Engineer: This site mixes exposed valines and an isoleucine with charged glutamates and lysines, so a binder has to cover greasy patches while accommodating charges of both signs. The target is an S1 motif domain-containing protein from Photinus pyralis, and the binder is a nanobody, numbered sequentially along its chain.

Target: MDFNRILNKINAAGIGKERKLLKVHEMEVGKVYEIEKFKSIFNAYGRGIVCELTDHVAFFLPQRMAREINDETITQFNKLKMGVVLKQDIIDEGLPQIQLVPIETND

Starting nanobody: QVQLQESGGGLVQAGGSLRLSCAASGSLGSGVISTWYRQAPGKQREWVATMANVNYKLYASSVEGRFTLSRDNAKNTVYLQMNSLKPEDTAVYYCNLRQDGRDYWGQGTQVTVSS

Predicted structure:
Amino acid sequence: MDFNRILNKINAAGIGKERKLLKVHEMEVGKVYEIEKFKSIFNAYGRGIVCELTDHVAFFLPQRMAREINDETITQFNKLKMGVVLKQDIIDEGLPQIQLVPIETND
Amino acid sequence: QVQLQESGGGLVQAGGSLRLSCAASGSLGSGVISTWYRQAPGKQREWVATMANVNYKLYASSVEGRFTLSRDNAKNTVYLQMNSLKPEDTAVYYCNLRQDGRDYWGQGTQVTVSS
Repeated sequence: MDFNRILNKINAAGIGKERKLLKVHEMEVGKVYEIEKFKSIFNAYGRGIVCELTDHVAFFLPQRMAREINDETITQFNKLKMGVVLKQDIIDEGLPQIQLVPIETND
Repeated sequence: QVQLQESGGGLVQAGGSLRLSCAASGSLGSGVISTWYRQAPGKQREWVATMANVNYKLYASSVEGRFTLSRDNAKNTVYLQMNSLKPEDTAVYYCNLRQDGRDYWGQGTQVTVSS
């Protein structure tokens, strides 16, 4: 039994079937997309992080960001109101600038 | 219903300063995301700056270091302080406030920077 293949199917089912994926080129620059939940996933190519956004949409963090966020950090992020924003579409070396931001709450 | 009124635009010499205000008709509670955009004639609307909270502010690279966001809760007003203005900053500036999933927009205020 291929453990990684099974794990990939489980992680894909947790995201793709029920939520549409938001691609970077579909994001509005400067708009804060509110995150309902962060999830870590594991596939044959490594660990990734999914942001479940409002309106039944999911956004995959770039791997360069996911490498800096461990599961303890995800637990803390899920206690906060967080958002993801596209700061600039293309910059140095042709990479988009994605940032996570905390959002103030009424509590 | 929250209503927004932008003010503070005008004509200024290059190198000068202006402070734009975005006054809300109701109380600005917590969880308000404020964003400034601008649009020059013949160009697409461009993101300028976002304040997700008072301790977390983002700026477009073209304005970083020159523009500063702030908020005065007592006046229900968000400010965009614009220093070291350049002719390229000439545009109509729009304020957006987002709270509880709702967007509120102002009508825009003209900023003109002469060389």

How do they fit together?

Analyst: All structures and outcomes here are computed, not measured, with each effect drawn from comparing predicted interfaces. The binder's CDR1 and CDR2 lie along target residues V101 to N106, while its framework meets target residues E28 to G30 and K87.

Engineer: What does the binder mutation T50H in CDR2 do?

Analyst: It brings a large predicted loss. Binder T50 hydrogen-bonds to the backbone of target G30, whereas with histidine no reliable complex emerges. The ring may be too bulky to sit so near the target's main chain.

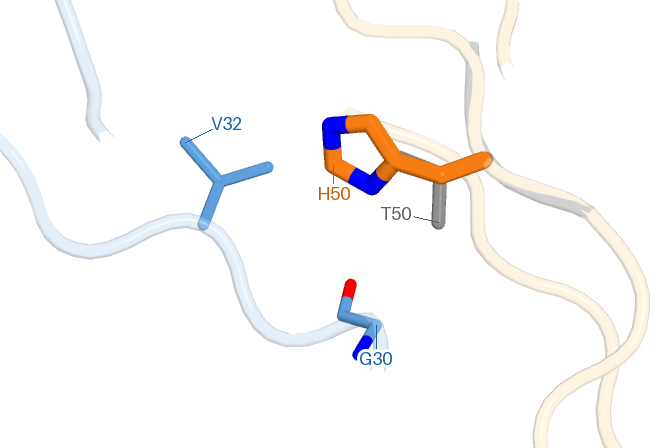
T50H near target G30 and V32, with the variant laid onto the earlier pose, the old side chain gray, the new orange and target residues blue. Throughout, dashed lines are the polar contacts of just the one model drawn; some don't hold up in repeat predictions, and the text doesn't count them.

Engineer: And V54R, also in CDR2?

Analyst: Predicted binding is improved. The valine only grazes target E104, but arginine packs against it and forms a salt bridge and a backbone hydrogen bond. A long, positive side chain plausibly suits this acidic loop residue. Binder N53 loses its hydrogen bond to target P102, while CDR3 gains contacts with target E34. This becomes the best design so far.

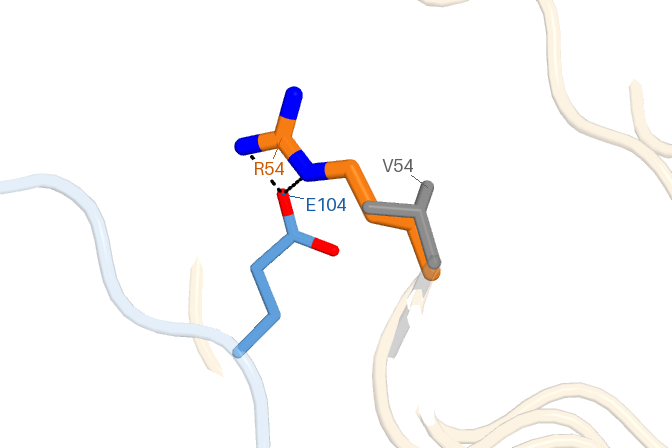
V54R beside target E104.

Engineer: What about Y59F, further along CDR2?

Analyst: It is predicted to be neutral. The tyrosine brushes target K87, and phenylalanine makes similarly faint contact with target K87 and D89, so the hydroxyl seems to contribute little. Tyrosine stays.

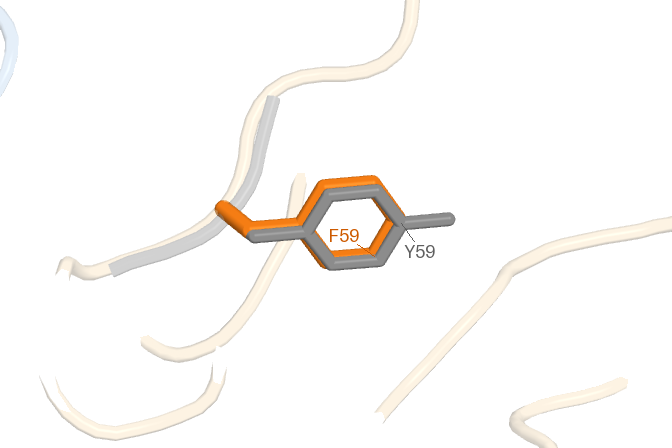
Y59F, with no target residue close enough to be drawn.

Engineer: How does G31E in CDR1 fare?

Analyst: Predicted affinity decreases. Binder G31 makes a backbone-to-backbone hydrogen bond with target E104. Glutamate trades that for a salt bridge with target K81, and binder R54 also loses its backbone bond to E104. The new ion pair apparently cannot repay those losses, so glycine stays.

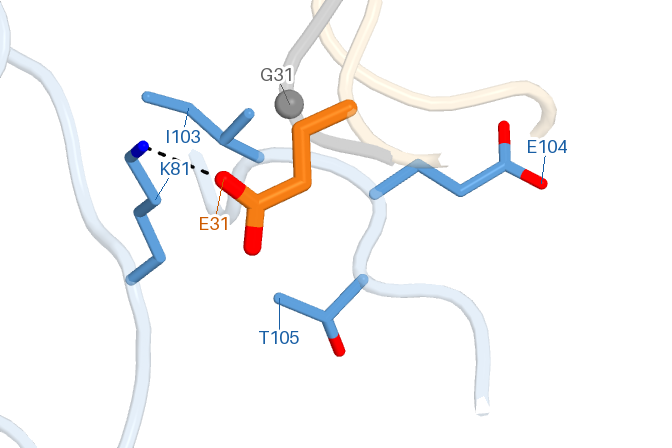
G31E with target K81, I103, E104 and T105.

Engineer: What happens with R54F?

Analyst: It is expected to reduce affinity sharply. Arginine's bonds to target E104 give way to a design with no dependable binding mode. Lost charge is probably only part of the reason, since the starting valine is uncharged too; a rigid aromatic ring may also fit poorly here. Arginine is retained.

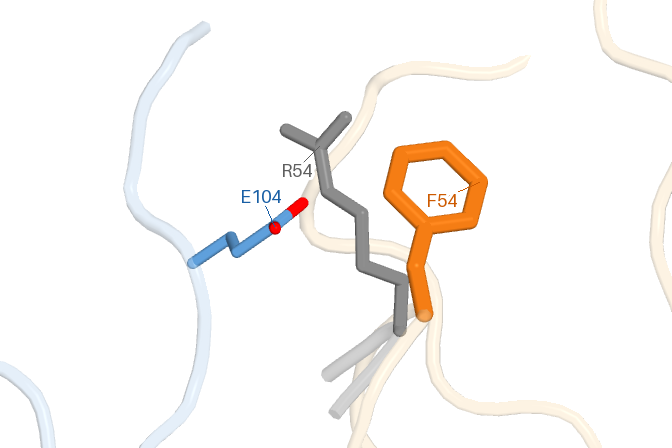
R54F beside target E104.

Engineer: And D103K in CDR3?

Analyst: That mutation is predicted to be deleterious. Binder D103 has no consistent contact, while lysine places a positive charge near target K31, and binder G101 loses its hydrogen bond to target E34. Repulsion is a likely cause, even though binder E64 gains a salt bridge with target K87. Aspartate stays.

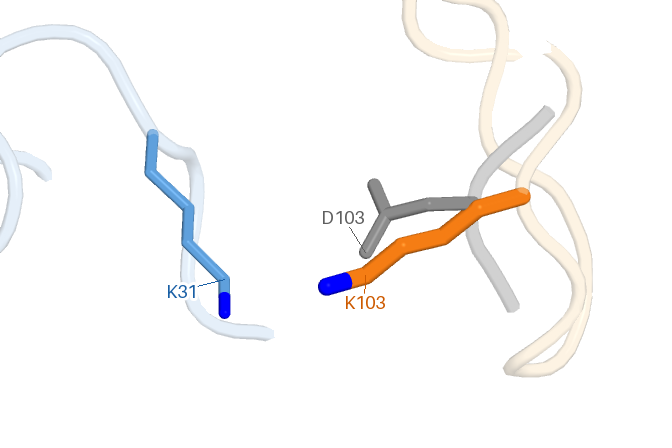
D103K near target K31.

Engineer: What does G31M do?

Analyst: Predicted binding is reduced. Methionine gives up glycine's backbone bond to target E104 and finds no lasting partner. Some contacts form elsewhere, but CDR3 loses salt bridges with target E34 and K81, suggesting that the change shifts the wider fit. It is not kept.

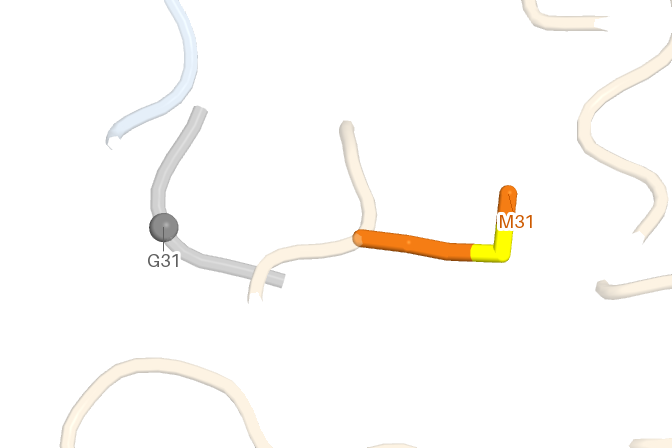
G31M, with the old binder laid onto the new pose and no target residue close enough to be drawn.

Engineer: How about T35R, at the end of CDR1?

Analyst: The result is a predicted gain. Threonine hardly reaches target G30, whereas arginine forms a salt bridge with target E28 and packs against target K31. Its length and charge seem well matched to that loop. Binder Y37 also gains a hydrogen bond to the backbone of target V29. The best design so far now carries V54R and T35R.

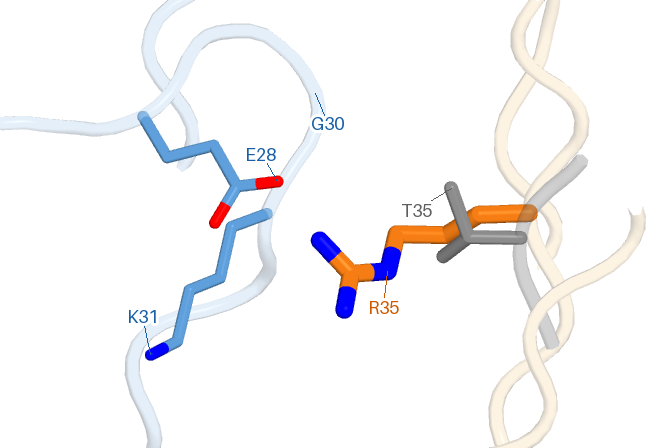
T35R with target E28, G30 and K31.

Engineer: And G31H on that background?

Analyst: It is expected to reduce affinity. In this design, glycine makes a backbone hydrogen bond to target N106. Histidine instead hydrogen-bonds to target K81 and packs against K81, I103 and T105, while binder S30 loses its bond to the backbone of T105. As with glutamate and methionine, glycine's backbone bond disappears, suggesting that a close main-chain approach matters more than added side-chain contact. Glycine remains.

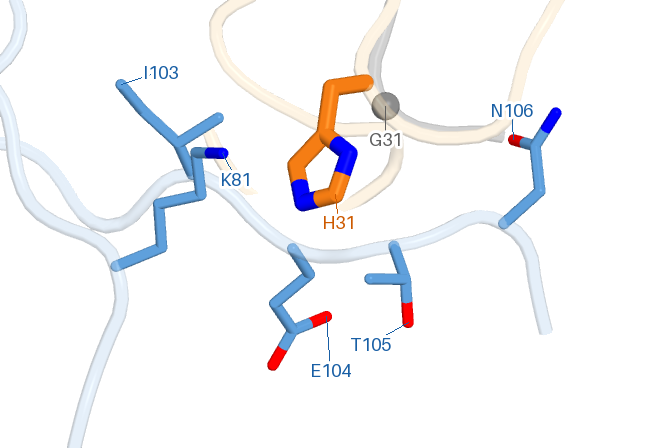
G31H with target K81, I103, E104, T105 and N106.

Engineer: What about N53Q, R54I, L58N and Y59R together in CDR2?

Analyst: Predicted affinity falls steeply, and the candidate has no trustworthy pose. Beforehand, binder N53 rests on target P102 and E104, binder R54 pairs with E104, and binder L58 covers target V85 and V101. Removing the charge and putting a polar amide against valines could both hurt, but no single mutation can be blamed. None is carried forward.

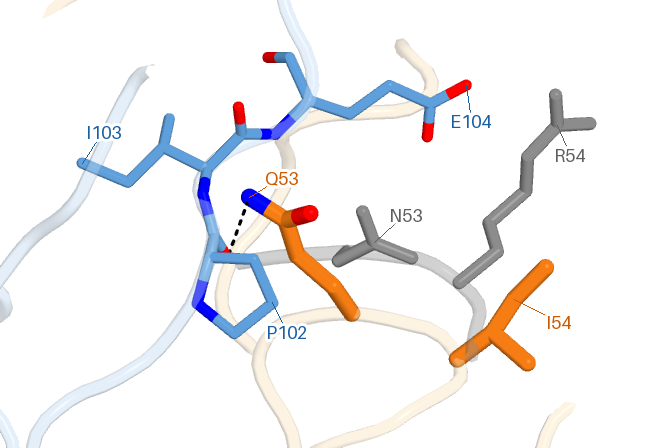
N53Q and R54I with target P102, I103 and E104.

Engineer: What does T50V do?

Analyst: It gives a predicted loss. Valine is about threonine's size but lacks the hydroxyl, so the hydrogen bond to target G30 gives way to faint contact with target G30 and V32. Together with the histidine result, this suggests that the position needs a small hydrogen-bonding side chain. Threonine stays.

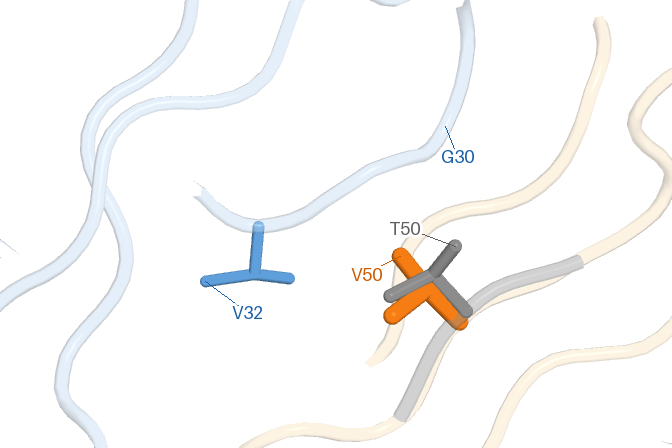
T50V near target G30 and V32.

Engineer: And I33V in CDR1?

Analyst: Predicted binding is reduced. Both side chains pack against target V32 and I103, so the direct contacts do not explain it. Binder S30 and R54 lose hydrogen bonds to the target, perhaps because the shorter side chain lets the loops settle differently. Isoleucine is kept.

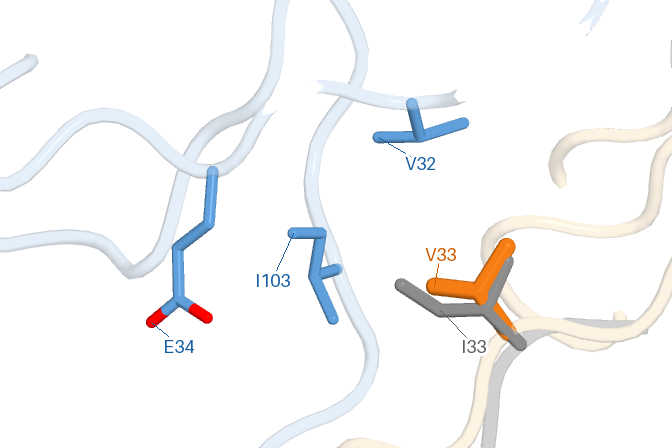
I33V with target V32, E34 and I103.

Engineer: How does R98Q in CDR3 fare?

Analyst: It is expected to enhance affinity. Arginine forms a salt bridge with target E34 but sits near the positive target K31. Neutral glutamine packs against target V32 and hydrogen-bonds to its backbone, and binder D103 now pairs with K31. Relieving the repulsion and adding these contacts apparently outweighs the lost bridge. R98Q joins the best design so far.

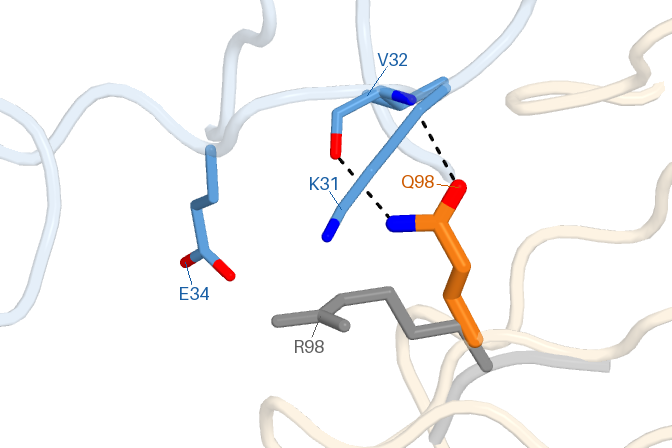
R98Q with target K31, V32 and E34.

Engineer: What about G29H, G31W and R35N in CDR1, with L58D in CDR2?

Analyst: The set is predicted to be strongly deleterious, and no credible complex results. It replaces binder G31, here backbone-bonded to target E104, removes the salt bridge from binder R35 to target E28, and puts a charge where leucine covers target V85 and V101. Any of these could contribute, and the candidate is dropped.

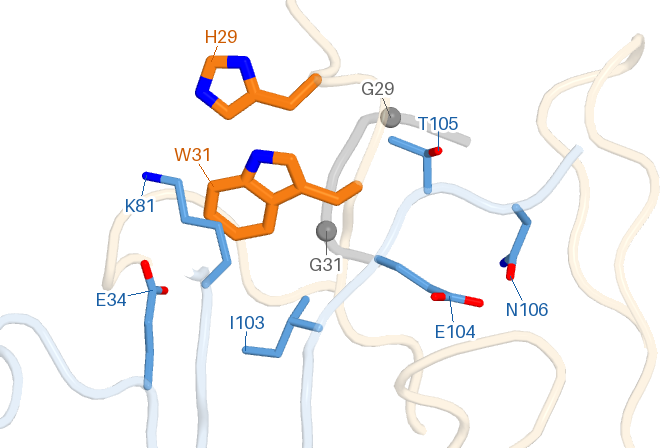
G31W and G29H with target E34, K81, I103, E104, T105 and N106.

Engineer: And G29D and S30M in CDR1, with A52P and K57I in CDR2?

Analyst: Predicted affinity increases. Binder S30 touches target N106, while the longer methionine lies across target E104, T105 and N106. Proline keeps alanine's packing on target V101 and its backbone bond with E104, loses contact with target I103, and may stiffen the loop. Binder D29 and I57 have no consistent target contact, and binder R71 gains a salt bridge with E104. Credit cannot be divided among the mutations, and all enter the best design so far.

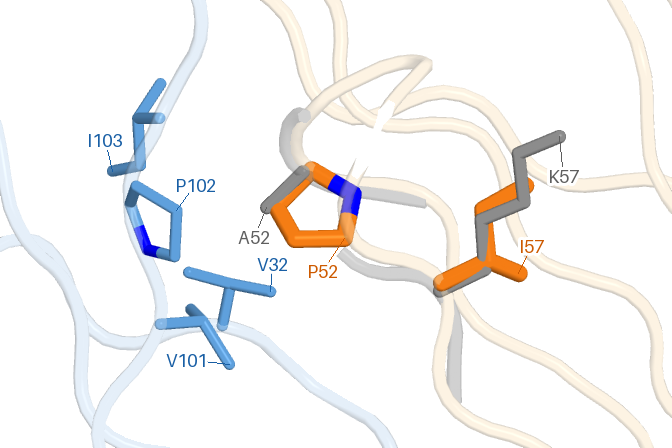
A52P and K57I with target V32, V101, P102 and I103.

Engineer: What does R35T do, restoring the starting residue?

Analyst: Predicted binding is reduced. The salt bridge with target E28 and the packing on target K31 vanish, leaving threonine just grazing target G30. This supports arginine's contribution on a second background, and it stays.

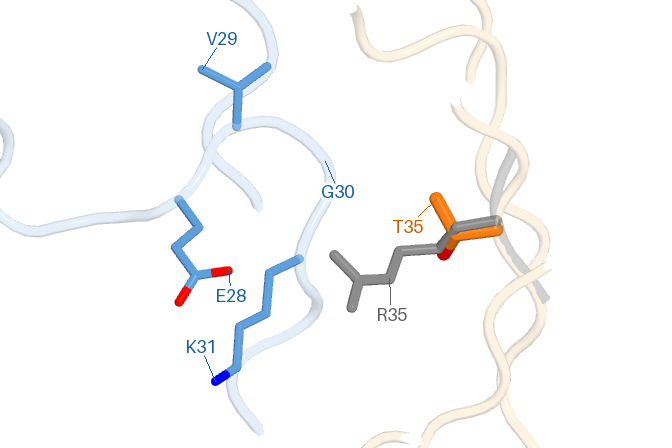
R35T with target E28, V29, G30 and K31.

Engineer: Which design comes out best overall?

Analyst: The one carrying G29D, S30M, T35R, A52P, V54R, K57I and R98Q. Its predicted binding is greatly improved over the start, and its interface is modelled with confidence.

Final nanobody: QVQLQESGGGLVQAGGSLRLSCAASGSLDMGVISRWYRQAPGKQREWVATMPNRNYILYASSVEGRFTLSRDNAKNTVYLQMNSLKPEDTAVYYCNLQQDGRDYWGQGTQVTVSS

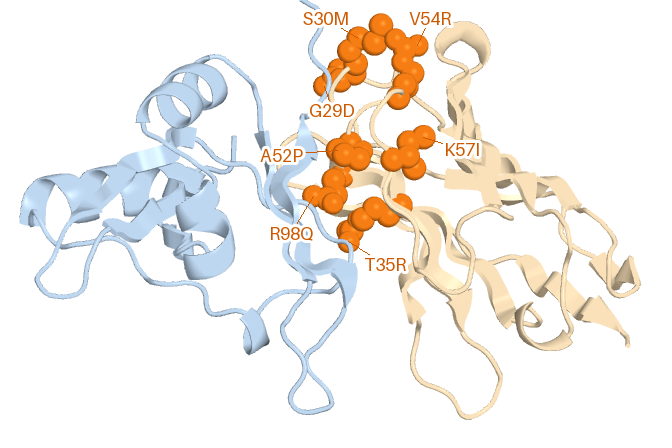
The whole final complex, with the target pale blue, the binder pale orange and side chains that differ from the start shown as orange spheres.

Engineer: So what does this target want from a binder?

Analyst: The predictions favor arginines facing its glutamates: binder R35 toward target E28 and binder R54 toward target E104, accompanied by framework R45 and R71. Near target K31, they favor neutral glutamine at binder position 98 and aspartate over lysine at 103.

Nonpolar contact comes from binder I33 on target V32 and I103, binder W47 on target V29, G30 and K87, and binder P52, Y56 and L58 around target V101. Binder M30 covers the target's tail. Of these, only position 33 is tested alone, and it favors isoleucine over valine.

Where the binder approaches the target's backbone, the predictions favor glycine at binder position 31 and threonine at 50. They argue against adding a side chain at 31, adding bulk or removing the hydroxyl at 50, putting phenylalanine at 54, and bringing positive charge close to target K31 from CDR3.